# An antibody Fv interface with a Verruc Plancto-restricted protein

The binder covered a largely helical surface, with acidic and nonpolar side chains and adjoining loops, on the Verruc Plancto-restricted protein (Plancto ver chp) of Akkermansiaceae. All structures and outcomes reflect a prediction model's assessment of the interface rather than laboratory measurement.

Target sequence, possibly a single domain: MEFANCFEDGVELACRKDPRFKADAYDFLRKAMDVATERYACSRSNKHLSAEELYIGCCAHALEEYGPLAKLVLQSWGVRSSEDVGCLVYNLIEVGIFGKQKGDSQDEFAGLPSMEKILDEPYCPEEQDGCRAQG

Starting Fv, numbered sequentially along each chain: VH: EVQLLESGGGLVQPGGSLRLSCAASGLTSLLYIDTWVRQAPGKGLEWVSGIDEFFGKTYYADSVKGRFTISRDNSKNTLYLQMNSLRAEDTAVYYCAKQDLIPLDFNYWGQGTLVTVSS VL: DIQMTQSPSSLSASVGDRVTITCRSSQGIKTFLAWYQQKPEKAPQSLIYASSKLKSGVPSRFSGSGSGTDFTLTISNLQPEDFATYYCQQGRTLLATFGGGTKVEIK

Predicted starting complex, target first:
């Protein structure tokens, strides 16, 4: 399933232009978009994902795939923050793989809840009360 | 400790309106969706509506779209459900609940408020 | 919509029995399945999350299992306080859906 052009060529170009991120980060993002869509958009008429919905979908996908290692795996690909997720998205917009809606801005990925907190919370080592979502 | 207290339930005629409130206290650093879940007498649980605490985006079950409006007053830490064009099938105990952002299960529930839609 | 089918709708058992409740989803939900206990005229309470993980303070006689589409809740050594209705809930989509419930009556 490809956007506008071949996804693999777009990722190769994005990696050349922005060496902070490995190709694996973009493959992850593609799958995370499916997770976010299932999570947020299946039950509504508007299928557009906000930056926040996509970002939380990324975190959910990472926890699903990598469990307690999610933070380390994402970091190994260069992804440490919601702003890095925004960079991945806009790198793919720049190379023509993703479309941009009017009013969308990369700044929408700033100021979102900490990736480290979201990914670490289920696996907090001390007592695990908050890590077990007990409340 | 987290406490959720619903209010505003009562008896209302079909076609009428009612506004439910849910006052919250004790919550600290967790990310939630503020949610209304209802239970018709003798029946199971049905997700009704949610509002993302951080982003403010709203979500509705198809059964209530266009009739119900969820909102939140952050200064009062209070969740609202405005219910318009009420029908007999809306009769239920309405719970407010905190739905985890991941994995979307419900960690905190209020005690519920009964809404009866009857002539 | 992801439909959740729960069985049986009710059961009767004696103190000390082992009971099993099943829940099936209409499509794959991996391990995003929670179980709740609801006593009469009370709000539901969380028992199990992520299919098999016990909430803090829940007795170890409760256990959950399953992934994909088929899930079970098992109560070993049934106690009088376990008289309640039990619900499963899928957490794959924001619009959560619940099973129809299983009423457990103690003989």

Each step was compared with the parent sequence, the best design up to that point. Binder residues are labelled heavy-chain or light-chain.

## The light-chain loops and heavy-chain CDR-H1

Step 1, light-chain Q27Y, left predicted affinity about the same and was not kept. Glutamine and tyrosine alike only grazed target Glu38, suggesting that this CDR-L1 position was too peripheral to use an aromatic ring.

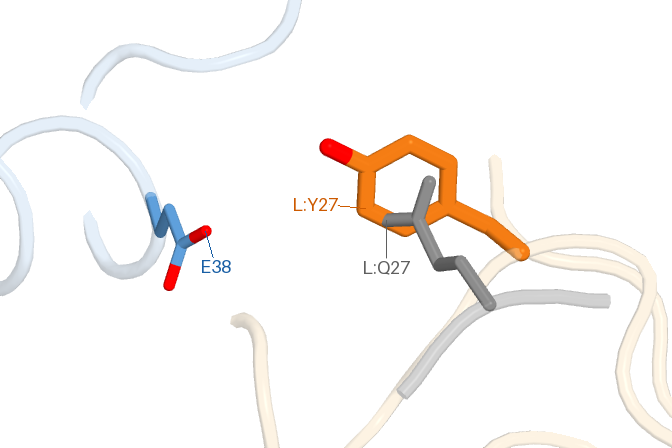
Light-chain Q27Y beside target Glu38, with the old side chain gray, the new one orange and the target blue. These views use one predicted model apiece and draw its polar contacts as dashes; the text counts only contacts that most of the models share.

In step 2, light-chain R92L raised predicted affinity and entered the parent sequence. The CDR-L3 arginine had formed salt bridges with target Glu38 and Glu64; leucine kept only the packing against Glu38. The binder shifted, bringing heavy-chain Tyr59 against target Cys42 and Ser43, and light-chain Leu94 against target Cys42. This new seating may have outweighed the lost charge pairs.

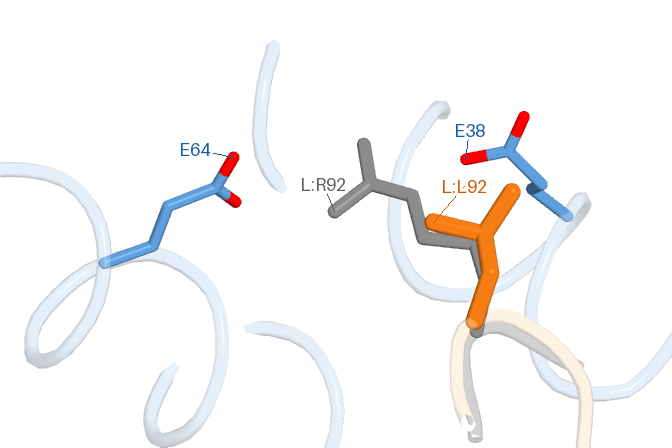
Light-chain R92L with target Glu38 and Glu64.

With heavy-chain S29L in step 3, predicted affinity fell sharply, and the mutation was dropped. The CDR-H1 serine had made no consistent target contact, and the variant could not be placed reliably, so the contacts did not explain the loss.

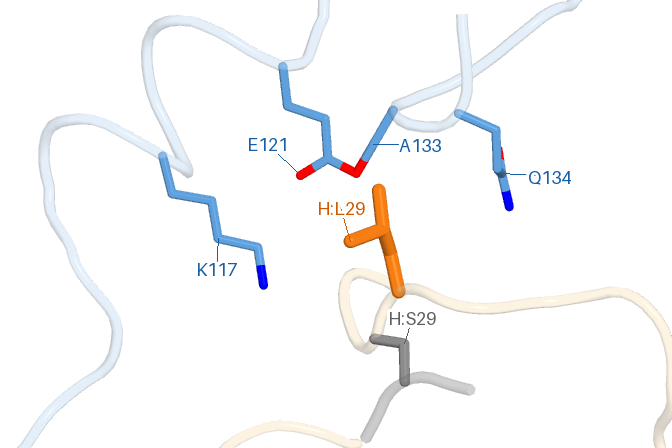
Heavy-chain S29L with target Lys117, Glu121, Ala133 and Gln134.

Step 4, light-chain K30R + G91A, was expected to give a stronger binder, and both mutations were kept. In CDR-L1, lysine had paired with target Glu64, whereas arginine bridged Glu38 as well, as its broad guanidinium group allows. Neither glycine nor alanine at light-chain position 91 engaged the target steadily. The added salt bridge was a plausible cause, although the mutations were not tested separately.

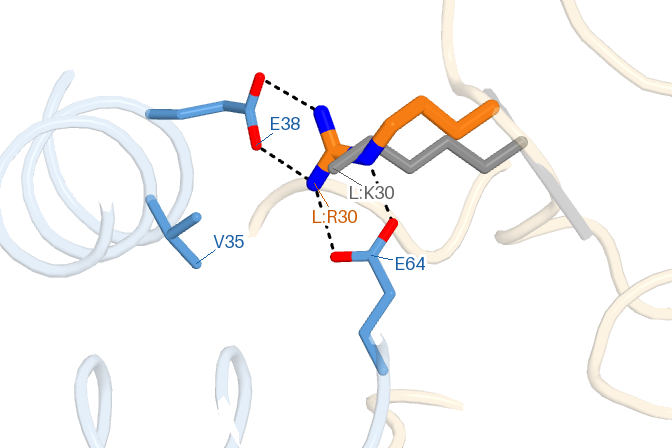
Light-chain K30R with target Val35, Glu38 and Glu64.

For light-chain F32Y + S56D in step 5, predicted affinity was lower, and the parent sequence stood. Phenylalanine had packed against target Glu64, but tyrosine scarcely reached it in a shifted pose. In CDR-L2, aspartate lost the serine's faint contact with target Glu127. Either poorer packing or a negative charge near an acidic stretch could have been responsible.

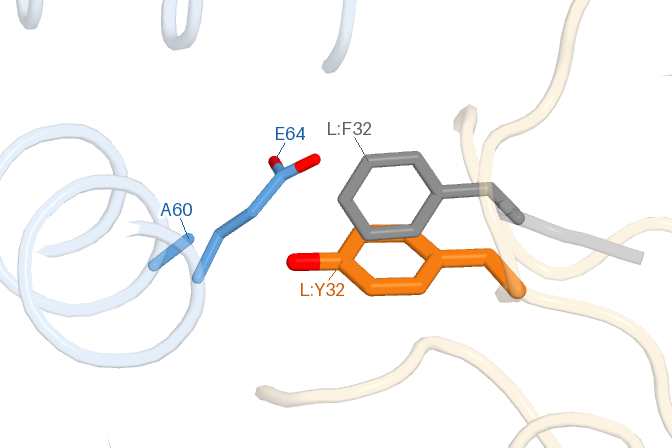
Light-chain F32Y with target Ala60 and Glu64.

## Heavy-chain CDR-H2 and the light-chain flank

Heavy-chain F54L + G56K raised predicted affinity in step 6, and both were carried forward. Phenylalanine had rested on target Leu112 and Pro113; leucine met Glu52, Ile56 and Pro113. Heavy-chain position 56 had no stable contact before or after. As the binder moved, heavy-chain Phe55 exchanged target Leu112 and Pro113 for Tyr40 and Glu53, and heavy-chain Leu101 gained a backbone hydrogen bond to target Tyr40. Together, the mutations may have seated CDR-H2 better against the helices.

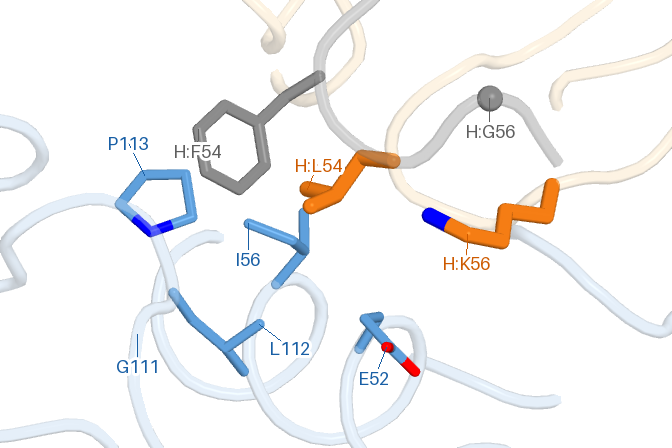
Heavy-chain F54L + G56K with target Glu52, Ile56, Leu112 and Pro113.

Step 7 introduced light-chain F32N + K53R; predicted affinity rose, and both joined the parent sequence. Asparagine replaced ring packing on target Glu64 with a hydrogen bond. Where lysine had only brushed target Tyr123, arginine packed against it and hydrogen-bonded to both Tyr123 and the Pro122 backbone. These polar contacts apparently outweighed a lost salt bridge between heavy-chain Asp100 and target Arg132, though neither mutation could be credited alone.

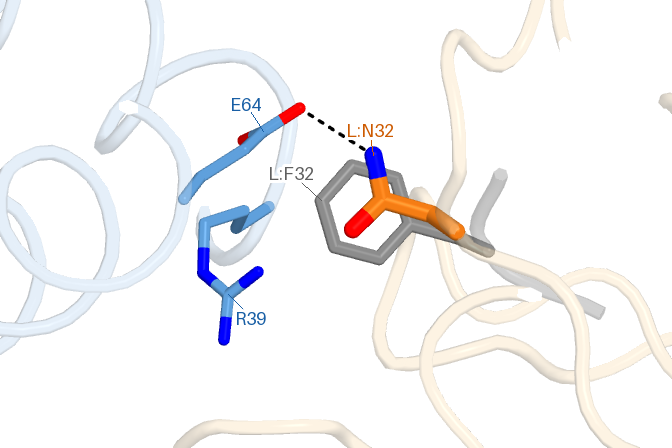
Light-chain F32N with target Arg39 and Glu64.

Step 8, heavy-chain F55Y + L101F, was expected to give a much weaker binder and was discarded. Phenylalanine had lain against target Tyr40, Glu52, Glu53 and Ile56; tyrosine kept Glu52 but otherwise moved to Leu112 and Pro113. In CDR-H3, the new phenylalanine still touched target Ile56 but lacked the leucine's backbone hydrogen bond to Tyr40. Extra bulk at either site may have undone the seating reached in step 6.

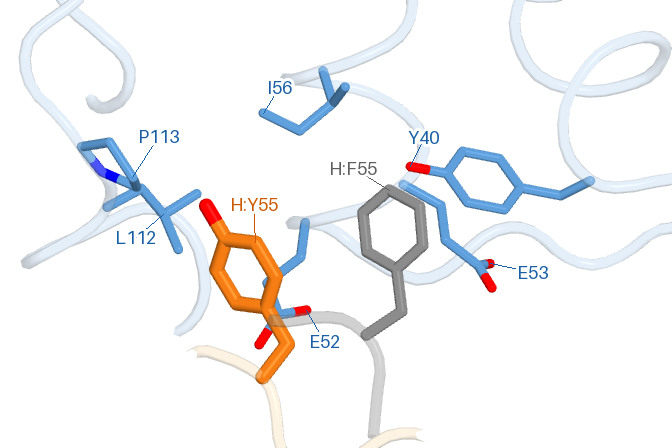
Heavy-chain F55Y with target Tyr40, Glu52, Glu53, Ile56, Leu112 and Pro113.

## Heavy-chain CDR-H3 and the surrounding loops

In step 9, heavy-chain L104F + light-chain R30S lowered predicted affinity greatly and was not kept. Leucine had packed against target Arg39, and arginine had paired with target Glu38 and Glu64. No dependable pose emerged, so crowding by the ring and loss of the salt bridges remained only possible explanations.

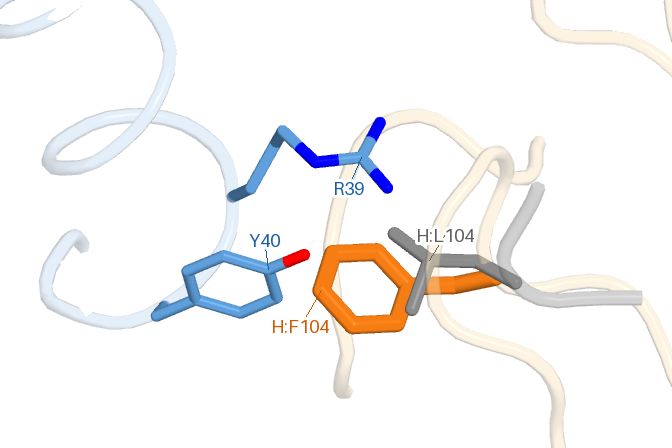
Heavy-chain L104F, overlaid on the parent pose, with target Arg39 and Tyr40.

With light-chain R30H + T93L in step 10, predicted affinity was far lower, and the pair was rejected. Histidine, usually uncharged, touched target Glu64 but formed neither of the arginine's salt bridges. Leucine kept the threonine's contact with target Cys42 and added Glu38. CDR-H3 contacts also changed, with heavy-chain Ile102 losing its backbone hydrogen bond to target Arg39. The missing charge was a likely contributor.

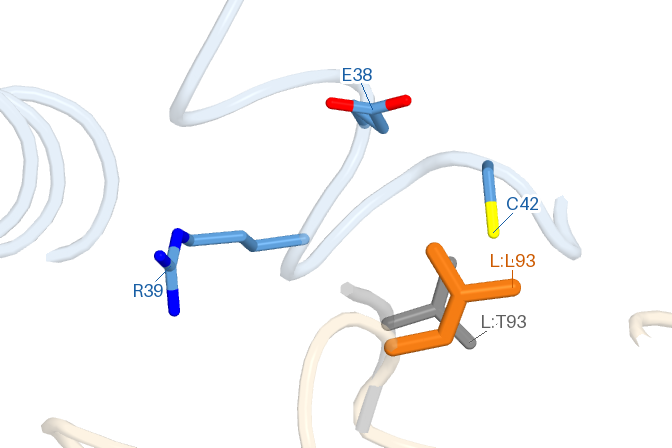
Light-chain T93L with target Glu38, Arg39 and Cys42.

Step 11 combined heavy-chain L101S + light-chain T93Y; predicted affinity fell steeply, and neither was retained. Serine preserved the backbone hydrogen bond to target Arg39 but lost that to Tyr40, along with the leucine's packing on Ile56. Tyrosine added target Glu38 to the threonine's Cys42 contact. Serine may have been too small to cover target Ile56, although steps 10 and 11 also shared a larger residue at light-chain position 93.

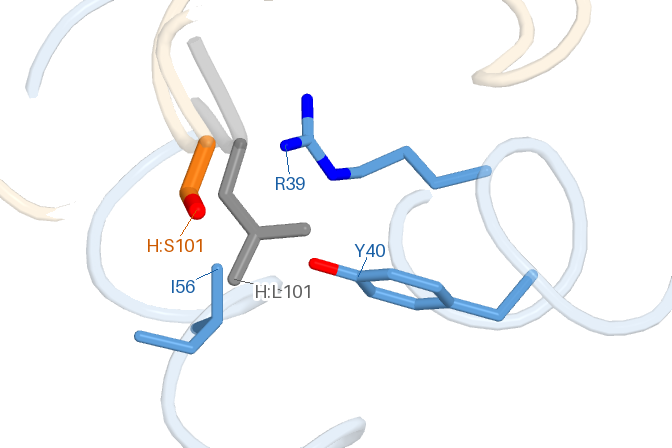
Heavy-chain L101S with target Arg39, Tyr40 and Ile56.

Heavy-chain I102D + L104M, in step 12, was expected to be a far weaker binder and was set aside. Isoleucine had nestled against target Ile56, Ala60 and Ile118, and leucine against Arg39. The variant's placement was uncertain, but burying a carboxylate in that nonpolar patch would probably be costly. The methionine's share was unknown.

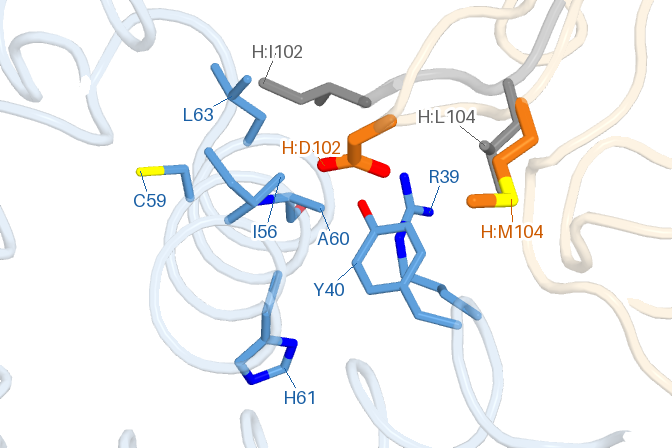
Heavy-chain I102D + L104M, overlaid on the parent pose, with target residues including Arg39, Ile56 and Ala60.

In step 13, heavy-chain L30P + F55L caused a large fall in predicted affinity, leaving the parent sequence in place. Proline grazed target Glu121 from a CDR-H1 position previously without steady contact. The new leucine kept the phenylalanine's partners except target Glu53. The binder shifted, separating heavy-chain Leu31 from target Pro113 and breaking the bond from heavy-chain Leu101 to target Tyr40. Either proline's rigidity or the missing ring could have unsettled the fit.

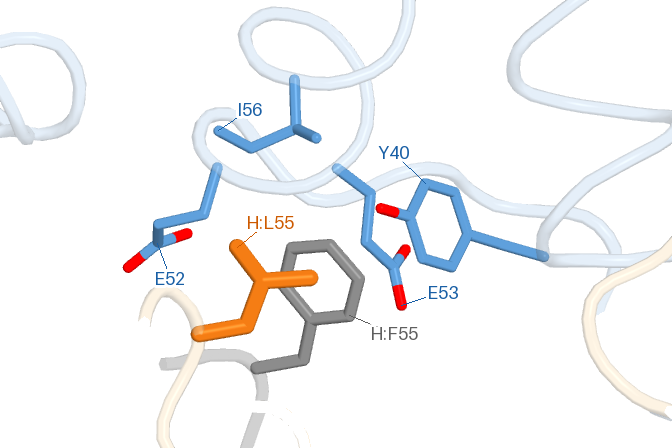
Heavy-chain F55L with target Tyr40, Glu52, Glu53 and Ile56.

For heavy-chain F55L + I102L in step 14, predicted affinity was lower, and both were dropped. Of the phenylalanine's partners, heavy-chain Leu55 retained only target Glu52. Heavy-chain Leu102 gained target Cys59 and Leu63 but lost Ile118 and the backbone hydrogen bond to Arg39. The pose again shifted and the bond to target Tyr40 broke, suggesting that the ring had helped hold this arrangement.

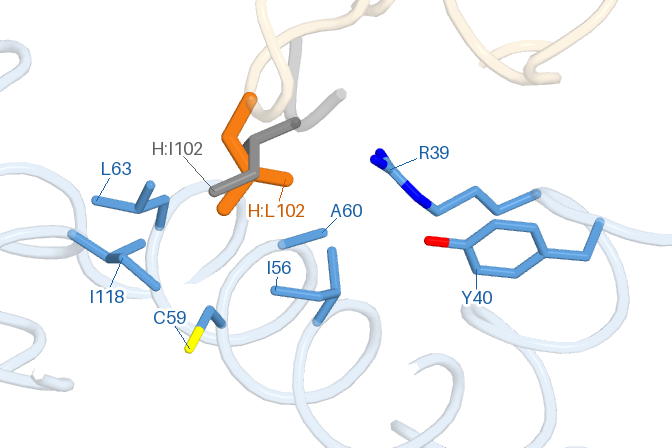
Heavy-chain I102L with target residues including Ile56, Cys59, Ala60 and Leu63.

Step 15, heavy-chain K57S + I102L, left predicted affinity essentially unchanged and was not adopted. Serine gave up the lysine's salt bridge to target Glu53 but also removed a positive charge near target Arg44, effects that may have cancelled. Leucine kept the isoleucine's contacts and added target Cys59, while heavy-chain Leu101 lost its packing on target Ile56. This apparent tolerance of I102L pointed toward F55L as the liability in step 14.

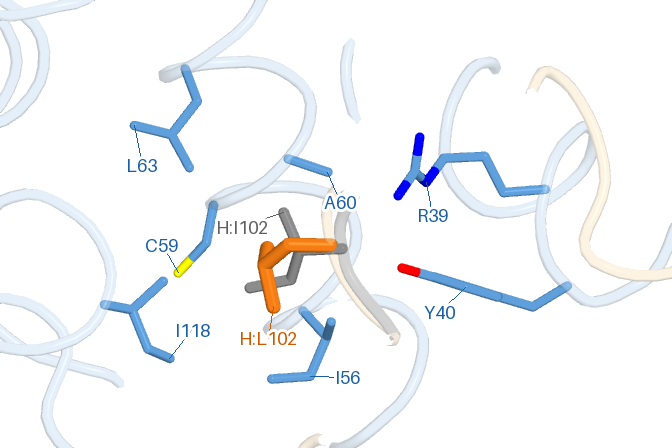
Heavy-chain I102L with target residues including Arg39, Ile56, Cys59 and Ile118.

## The interface as a whole

The best design was that of step 7, with a confidently modelled interface and far higher predicted affinity than the starting Fv. It carried heavy-chain F54L + G56K and light-chain K30R + F32N + K53R + G91A + R92L.

Final sequence: VH: EVQLLESGGGLVQPGGSLRLSCAASGLTSLLYIDTWVRQAPGKGLEWVSGIDELFKKTYYADSVKGRFTISRDNSKNTLYLQMNSLRAEDTAVYYCAKQDLIPLDFNYWGQGTLVTVSS VL: DIQMTQSPSSLSASVGDRVTITCRSSQGIRTNLAWYQQKPEKAPQSLIYASSRLKSGVPSRFSGSGSGTDFTLTISNLQPEDFATYYCQQALTLLATFGGGTKVEIK

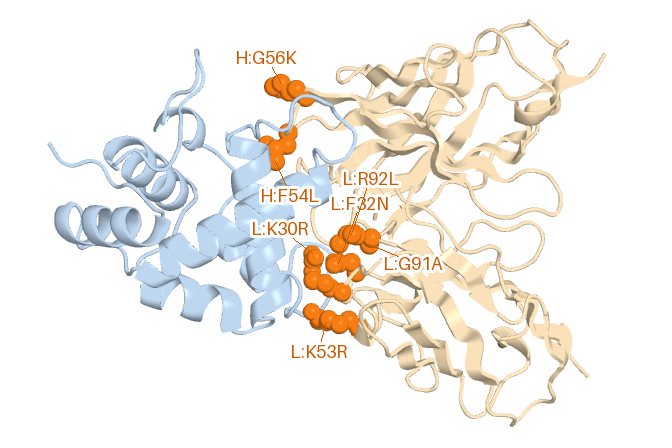
The final complex, with the target pale blue, the binder pale orange and the mutated side chains as orange spheres.

The predictions favored a nonpolar core around target Ile56, supplied by heavy-chain Leu54, Phe55, Leu101 and Ile102, with leucine apparently acceptable at the last position. Backbone hydrogen bonds from CDR-H3 and light-chain Leu94 held target Arg39, against which heavy-chain Leu104 packed. Beside this core, they favored light-chain Arg30 bridging target Glu38 and Glu64, light-chain Asn32 hydrogen-bonding to target Glu64, and light-chain Arg53 reaching target Pro122 and Tyr123. Charge pairing was not always preferred, since leucine surpassed arginine at light-chain position 92.

The predictions disfavored heavy-chain S29L and variants that replaced light-chain Arg30 or heavy-chain Phe55, put polar or charged residues at heavy-chain positions 101 or 102, or added aromatic bulk to CDR-H3. Apart from S29L, these cautions came from paired mutations and are less certain for any single residue.